# Designing a nanobody against a Mesorhizobium AraC family regulator

The target was an AraC family transcriptional regulator from Mesorhizobium.

Target sequence: MRRHDDPREPTSGTDATRQPTLNVKGGLSVRGARRVQEFLNENFSRKLALSEMAAVCGLSPYHFMRAFSKTFGAPPHQYVLDLRLDFAERLLLDRRMTIAEIAHLCGFSSQSHFTTMMKKYRGVTPLQARSGKLRREA

Starting nanobody, numbered sequentially along the chain: QVQLVESGGGMVQPGGSLRLSCAASGFPVFLGRNSWVRRAPGKGPEWVSVIRNPGGKTSYADSVEGRFTISRDNAKNTLYLQMNSLKPEDTALYYCARLRYYDGKWEAGYWGQGTQVTVSS

Backbone model:
């Protein structure tokens, strides 16, 4: 049972007198996190190997996977998906672009893959989002 | 070690305003996904708002949209919840949470002790 991780169950607070630390224990350094964040912001629309991302931080792929997840709260592939969907949402505002074009520009393998991912993680299809209603995060 | 400490609660008249603060340590607030959650008397947790990386995008529960604003100060590593036009139904213990992605969904991984907000005349 994962009681501390259940969103329905608040956990005990922590001592506010401790000096804030910016590095997550077992995570990426703040500098490493910023470097990989910049790298992902510039490259999310193409295929990215885990080893490529890890190299930005000077880590092995396995160490990088764990450290990244601790720092960002999600594994790298989920972070990239969020970047792609966020970009797609901005492009959907331009009604001159087709759904297929947006899928390609955002790095999805197909329009159907894009539609499936957007519905799963944003609660609406690209066509529904374009009609002026974006669902709030579920 | 991740730590979250909420403050700024208190008693306020309906229509009033409060600003809640959440001092975070053990992680930078600008790299994670963070949320305000509230628990009204005798009720389960209800999530209120989220701010997420990248881009500092925000979202809100329908019940607070237009009245509440989540923000962060990266230099102070602090999250805020500006609450305007408060109603008696906003009375609750408010928690700041750091979210994590687990088993296909986002959930609260860490919470503070909360800060009480009471709206009554």
């Amino acid at each position: 049972m994962r009681r501390h991780d259940d969103p329905r169950e608040p956990t005990s607070g922590t001592d506010a007198t401790r000096q804030p630390t910016l590095n997550v224990k077992g995570g990426l350094s703040v500098r490493g996190a910023r470097r990989v964040q910049e790298f992902l912001n510039e490259n999310f629309s193409r295929k990215l190997a885990l080893s490529e991302m890890a190299a930005v931080c000077g880590l092995s792929p396995y160490h990088f996977m764990r450290a990244f997840s601790k720092t960002f709260g999600a594994p790298p592939h989920q972070y990239v998906l969020d970047l792609r969907l966020d970009f797609a949402e901005r492009l959907l505002l331009d009604r001159r672009m087709t759904i297929a074009e947006i899928a390609h520009l955002c790095g999805f393998s197909s329009q159907s893959h894009f539609t499936t991912m957007m519905k799963k993680y944003r609660g609406v299809t690209p066509l529904q989002a374009r009609s002026g209603k974006l669902r709030r995060e579920a | 070690q991740v730590q979250l400490v909420e403050s700024g609660g208190g008693m306020v008249q309906p229509g009033g305003s409060l600003r809640l603060s959440c001092a975070a340590s053990g992680f930078p607030v600008f790299l994670g996904r963070n949320s305000w959650v509230r628990r009204a008397p005798g009720k389960g947790p209800e999530w209120v708002s989220v701010i997420r990386n990248p881009g500092g995008k925000t979202s809100y529960a329908d019940s607070v949209e237009g009245r509440f604003t989540i923000s962060r100060d990266n230099a102070k590593n602090t999250l805020y919840l500006q609450m305007n036009s408060l109603k008696p139904e906003d009375t609750a213990l408010y928690y700041c949470a750091r979210l994590r992605y687990y088993d296909g969904k986002w959930e609260a991984g860490y919470w503070g002790q909360g800060t009480q907000v009471t709206v009554s005349s």

All structures and binding effects described here were predicted by computation, and none was measured in a laboratory.

## CDR1 and the surface around target R34

The first variant changed P to L at position 28, in the binder's CDR1. After this mutation, the binder showed a predicted loss in affinity. P28 had rested against L22 in a target loop, whereas the variant could not be placed reliably on the target, leaving no contacts to explain the loss. The starting sequence remained the working design, the best so far and the basis for the next variant.

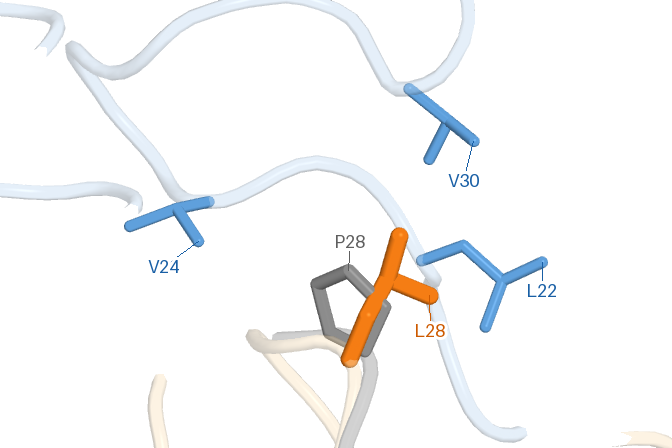
P to L at binder position 28, overlaid on the earlier pose, with the old side chain in gray, the new one in orange and target L22, V24 and V30 in blue. Each close-up shows one of several predicted models, with close polar atoms joined by dashes; the text follows the consensus of the predictions, so the two can differ.

When the binder was mutated from L to F at position 31, also in CDR1, it was predicted to bind less strongly. L31 had lain against the target's helical residues A33, T71 and F72. With phenylalanine, no dependable binding arrangement emerged, so the cause stayed unclear. The mutation was set aside.

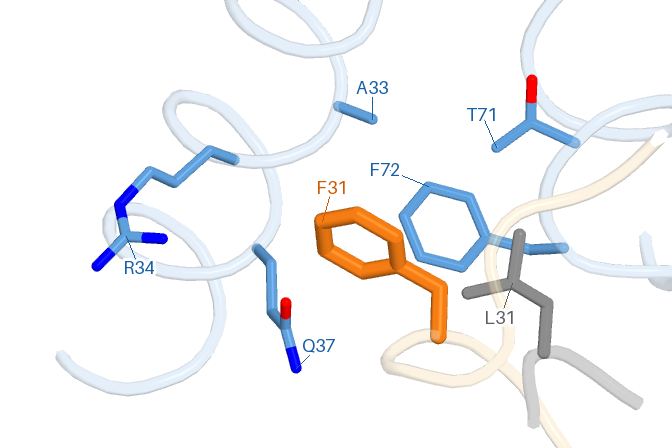
L to F at binder position 31, with target A33, R34, Q37, T71 and F72.

All told, the variant with F to E at position 30 bound more strongly in the prediction. This CDR1 phenylalanine had made no consistent contact with the target. Glutamate just grazed target R34, and the binder settled into a different pose. Trading an unused hydrophobic ring for a negative charge near an arginine plausibly helped, although so light a contact was only a partial explanation. E30 entered the working design.

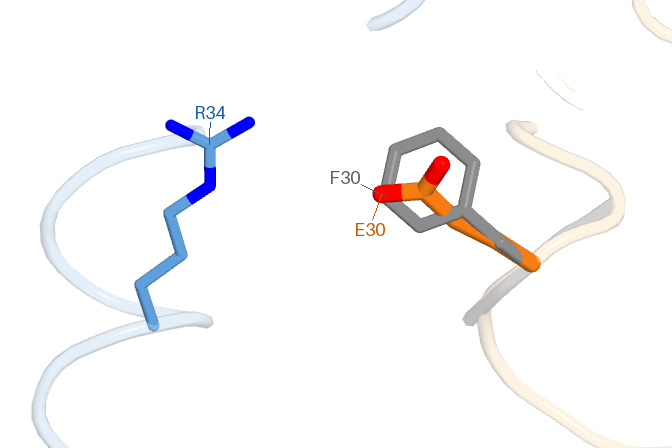
F to E at binder position 30, with the earlier binder overlaid on the new pose beside target R34.

The mutation from L to F at position 31 was then repeated with E30 present. The binder bearing it was predicted to engage the target more tightly than the working design did. Leucine had touched only target T71 and F72 in this background, while phenylalanine also reached V30, A33, R34 and Q37. As the pose moved, binder P45 met target P7 and binder W111 met target R8 and P10, while binder N53 lost a hydrogen bond to target Y79 and binder P54 lost contact with it.

The broad ring probably covered this helical patch better than leucine could. Because the same mutation had been unfavorable beside F30, its benefit evidently depended on the neighboring residue. F31 was carried forward with E30.

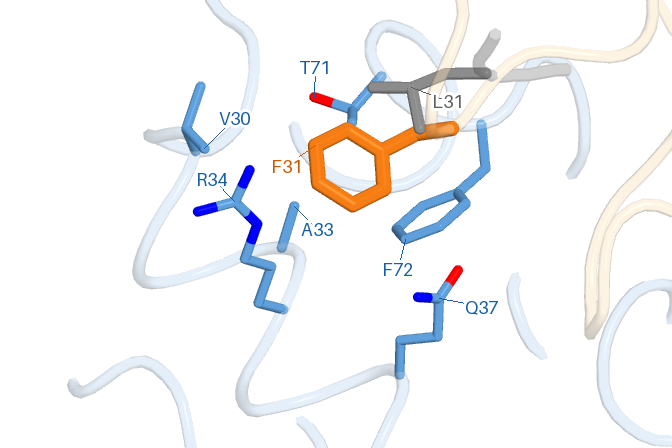
L to F at binder position 31, with target V30, A33, R34, Q37, T71 and F72.

## CDR2 and target D86

With K to R at position 57, in CDR2, predicted engagement of the target persisted essentially unchanged. Lysine had leaned against target D86. Arginine kept that contact and formed salt bridges with D86 and E89. The pose shifted, pairing binder W47 with target A138 and binder D62 with target R136, but separating binder P45, N53 and W111 from target P7, Y79 and R8, respectively. These gains and losses may have cancelled, and K57 was retained.

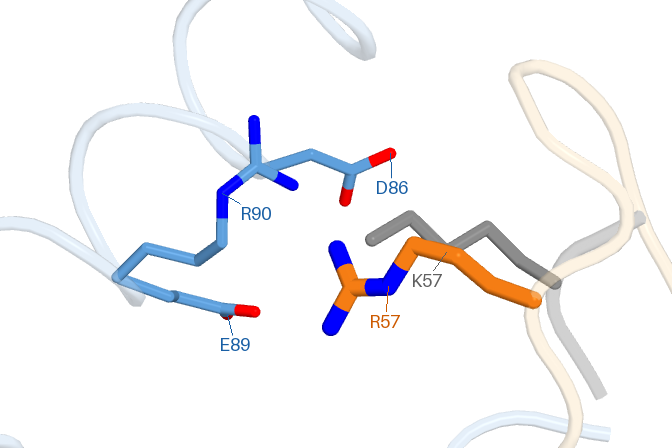
K to R at binder position 57, with target D86, E89 and R90.

## CDR1 against the target helices

Changing E to Y at position 30 seemed to hurt predicted binding severely. In the working design, E30 had by now formed a salt bridge with target R34, whereas the tyrosine variant yielded no trustworthy pose. Losing the charge pair was a likely cause, consistent with the earlier advantage of glutamate over another aromatic residue, phenylalanine. E30 stayed.

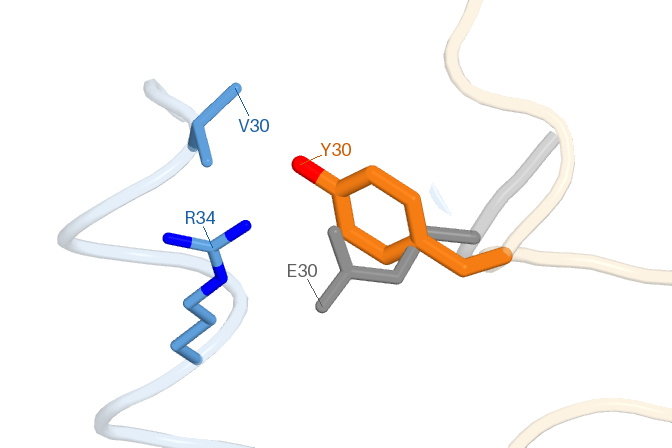
E to Y at binder position 30, overlaid on the earlier pose, with target V30 and R34.

After mutation of F to W at position 31, the binder showed a loss in computed affinity relative to the working design. Tryptophan still contacted target V30, A33, T71 and F72, but the pose changed and the contacts with R34 and Q37 disappeared. The larger double ring apparently fitted the patch less well, so F31 was kept.

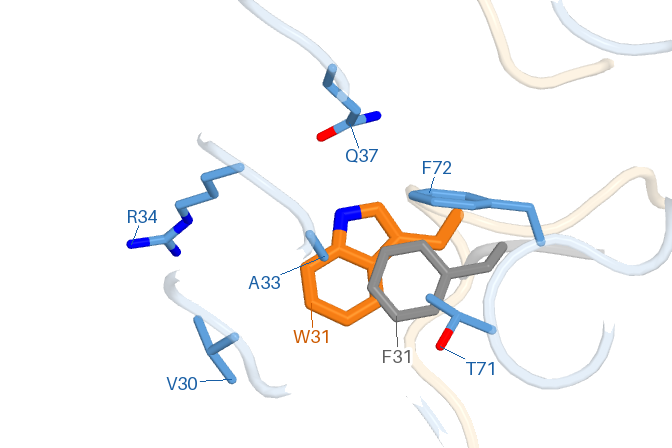
F to W at binder position 31, with target V30, A33, R34, Q37, T71 and F72.

When the binder was changed from E to M at position 30, it was expected to bind less strongly. Methionine lay against target R34 but, being uncharged, could not replace the salt bridge. New contacts from binder R52 and S59 to target E137, and from binder P54 to target Y79, did not make up the difference. This suggested that position 30 needed charge more than nonpolar contact, and glutamate was retained.

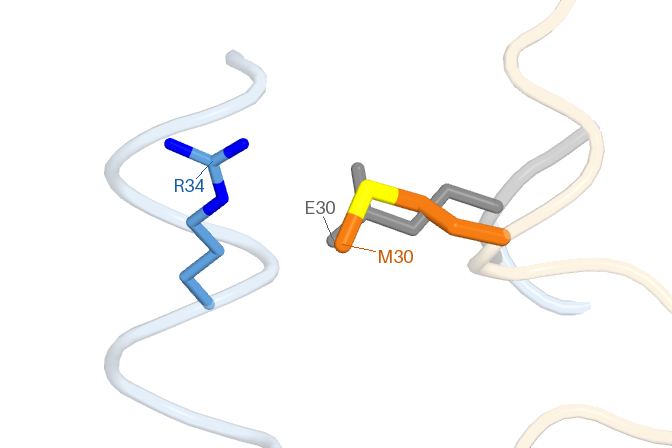
E to M at binder position 30, with target R34.

Overall, the variant with F to I at position 31 was predicted to bind far more weakly. Phenylalanine had spanned the patch from target V30 and Q37 across to T71 and F72, but the isoleucine variant found no convincing placement. Hydrophobicity alone was apparently insufficient, perhaps because a short, branched side chain could not cover the same surface as a flat ring. The working design kept F31.

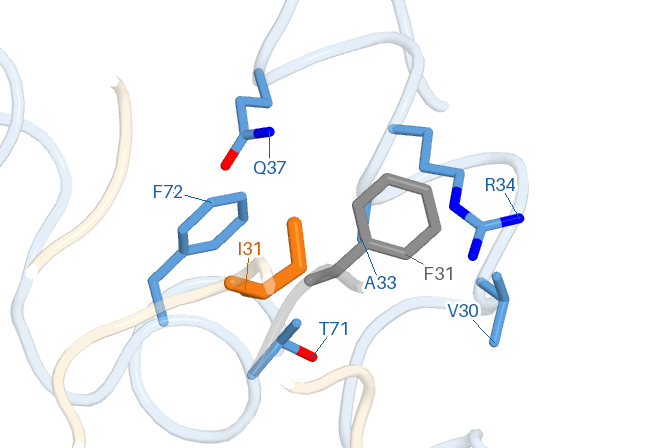
F to I at binder position 31, with target V30, A33, R34, Q37, T71 and F72.

## CDR1 and the loop around target L22

The mutation from P to L at position 28 was revisited, now alongside E30 and F31. The binder bearing it engaged the target more tightly in the model than the working design did. Proline had contacted only target L22, while leucine reached both L22 and V24. The accompanying shift cost the contacts of binder P45 with target P7 and binder N53 with target Y79, as well as a hydrogen bond from binder R98 to the backbone of target K70.

Leucine's longer reach plausibly suited these two nonpolar loop residues. Given its poor showing in the starting sequence, it probably needed the other CDR1 mutations to position it. L28 joined the working design.

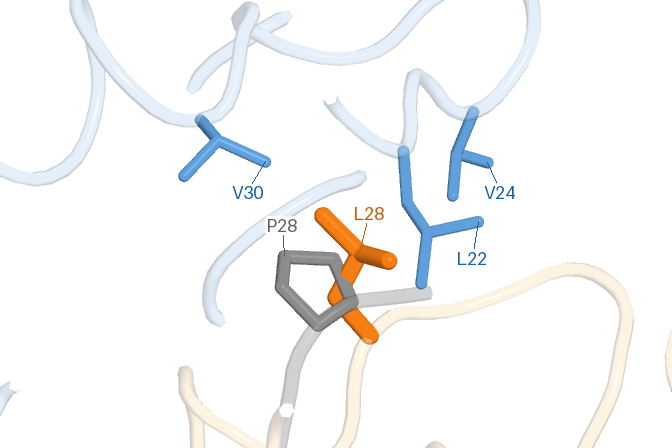
P to L at binder position 28, with target L22, V24 and V30.

## The helix carrying target D82 and L83

With R to Y at position 33, in CDR1, modelled engagement of the target waned. Arginine had formed a salt bridge with target D82. Tyrosine touched D82 and hydrogen-bonded to it, but offered no positive charge. In the altered pose, binder R52 formed its own salt bridge with D82 and binder Y101 met target P75, while binder L28 lost target V24 and binder W106 lost target G73. Either the missing charge or the disturbed packing could have accounted for the decline, and R33 was kept.

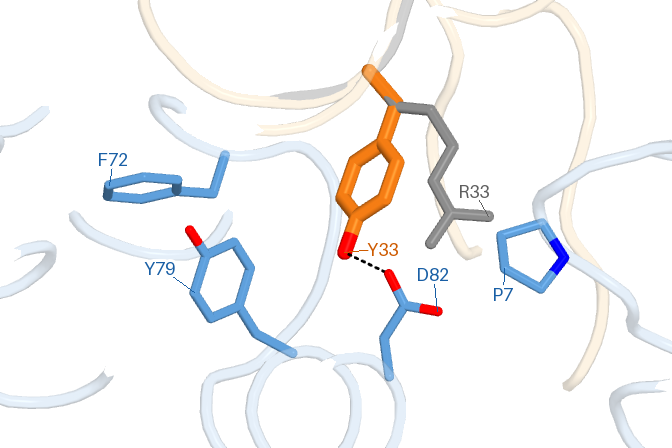
R to Y at binder position 33, with the earlier binder overlaid on the new pose beside target P7, F72, Y79 and D82.

The change from P to F at position 54, in CDR2, appeared to weaken predicted binding. Proline had sat against target L83, and phenylalanine touched both L83 and N41. However, the binder moved, its N53 lost a hydrogen bond to target Q37, and its L28 drew away from target V24. The added bulk, or the loss of proline's backbone rigidity, may have unsettled the wider interface. P54 stayed.

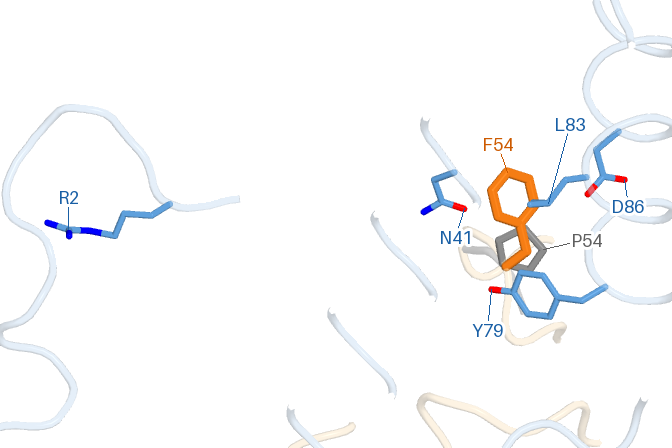
P to F at binder position 54, with target R2, N41, Y79, L83 and D86.

## Along the CDR1 loop

After mutation of L to W at position 28, the binder showed roughly the same predicted affinity as the working design. The pose shifted, and tryptophan rested on target V30 in place of leucine's partners, L22 and V24. One nonpolar contact seemed able to stand in for the others without a net gain, so the binder kept L28.

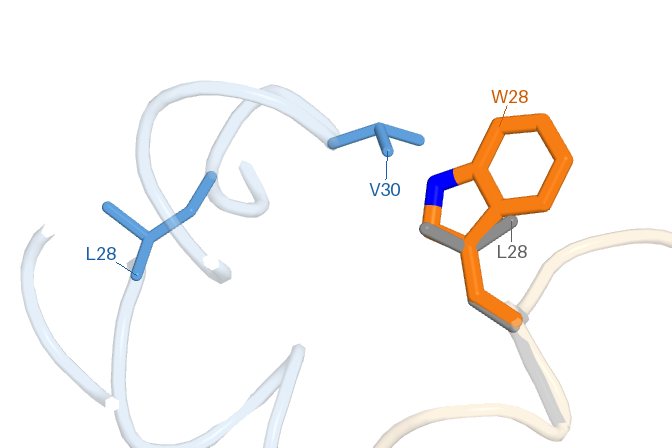
L to W at binder position 28, with the earlier binder overlaid on the new pose beside the target's own L28 and V30.

When the binder was mutated from F to H at position 31, it was computed to bind less strongly. Histidine kept target T71 and F72 but gave up A33, R34 and Q37. The rearrangement also broke the salt bridge from binder E30 to target R34 and parted binder L28 from target V24. New contacts from binder V37, R98 and Y101 to target P7, K70 and P75, respectively, did not compensate. A smaller, more polar ring probably anchored CDR1 less well, and F31 remained.

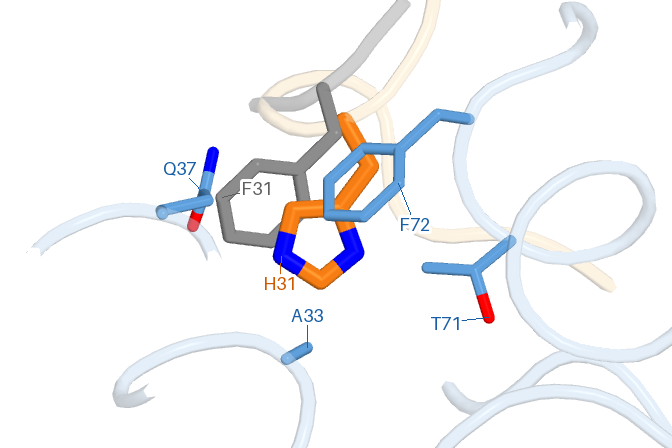
F to H at binder position 31, with the earlier binder overlaid on the new pose beside target A33, Q37, T71 and F72.

All told, the variant with F to V at position 27 was predicted to bind about as well as the working design. Although the pose moved, both side chains only brushed target V24, suggesting that this CDR1 position contributed little directly. The mutation was not adopted.

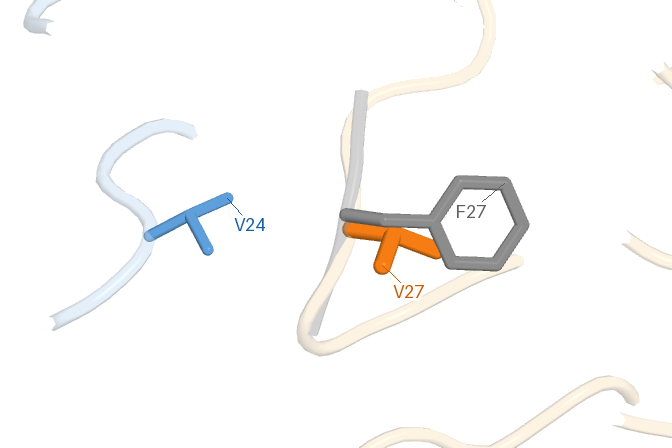
F to V at binder position 27, with the earlier binder overlaid on the new pose beside target V24.

## CDR3 and the loop around target G73

Changing Y to G at position 101, in CDR3, seemed to make little difference to predicted binding. Tyrosine had contacted target A74, Q78 and Y121 and hydrogen-bonded to the latter two. Glycine lost these interactions but preserved the backbone-to-backbone hydrogen bond with target G73. In the shifted pose, binder N53 met target Y79 and binder D103 formed a salt bridge with target K120. These gains may have offset the loss, or the tyrosine side chain may have mattered less than its contacts implied. Y101 was retained.

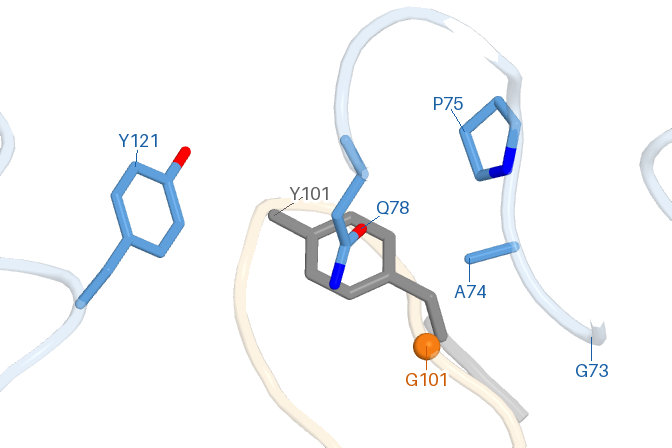
Y to G at binder position 101, with target G73, A74, P75, Q78 and Y121.

## The interface as a whole

The best design combined P to L at position 28, F to E at position 30 and L to F at position 31. It was predicted to bind far better than the starting nanobody, with moderate confidence in the modelled interface.

Final sequence: QVQLVESGGGMVQPGGSLRLSCAASGFLVEFGRNSWVRRAPGKGPEWVSVIRNPGGKTSYADSVEGRFTISRDNAKNTLYLQMNSLKPEDTALYYCARLRYYDGKWEAGYWGQGTQVTVSS

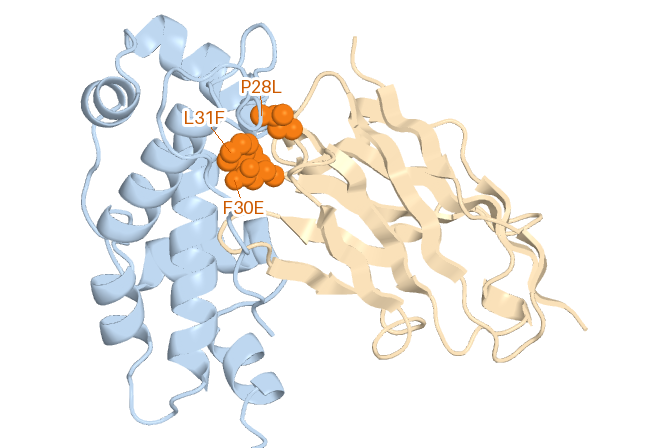
The final complex, with the target in pale blue, the binder in pale orange and the side chains that differ from the start as orange spheres.

The predictions favored a CDR1 whose residues worked together. Position 30 called for a negative charge facing target R34. With that in place, position 31 did best with phenylalanine across target A33, R34, Q37, T71 and F72. Only with both present was leucine at position 28 seen to help, against target L22 and V24, and tryptophan served about equally there.

Along the target helix bearing D82 and L83, the predictions preferred a positive arginine at binder position 33 and a compact proline at position 54. Binder R52, N53, R98 and W106 also contacted target D86, Q37, T71 and the G73–A74 loop, respectively, but were never mutated. Binder positions 27, 57 and 101 tolerated the replacements tried.

The choices to avoid, according to the predictions, were uncharged residues at position 30, aliphatic, larger or more polar side chains at position 31, and aromatic replacements at positions 33 and 54.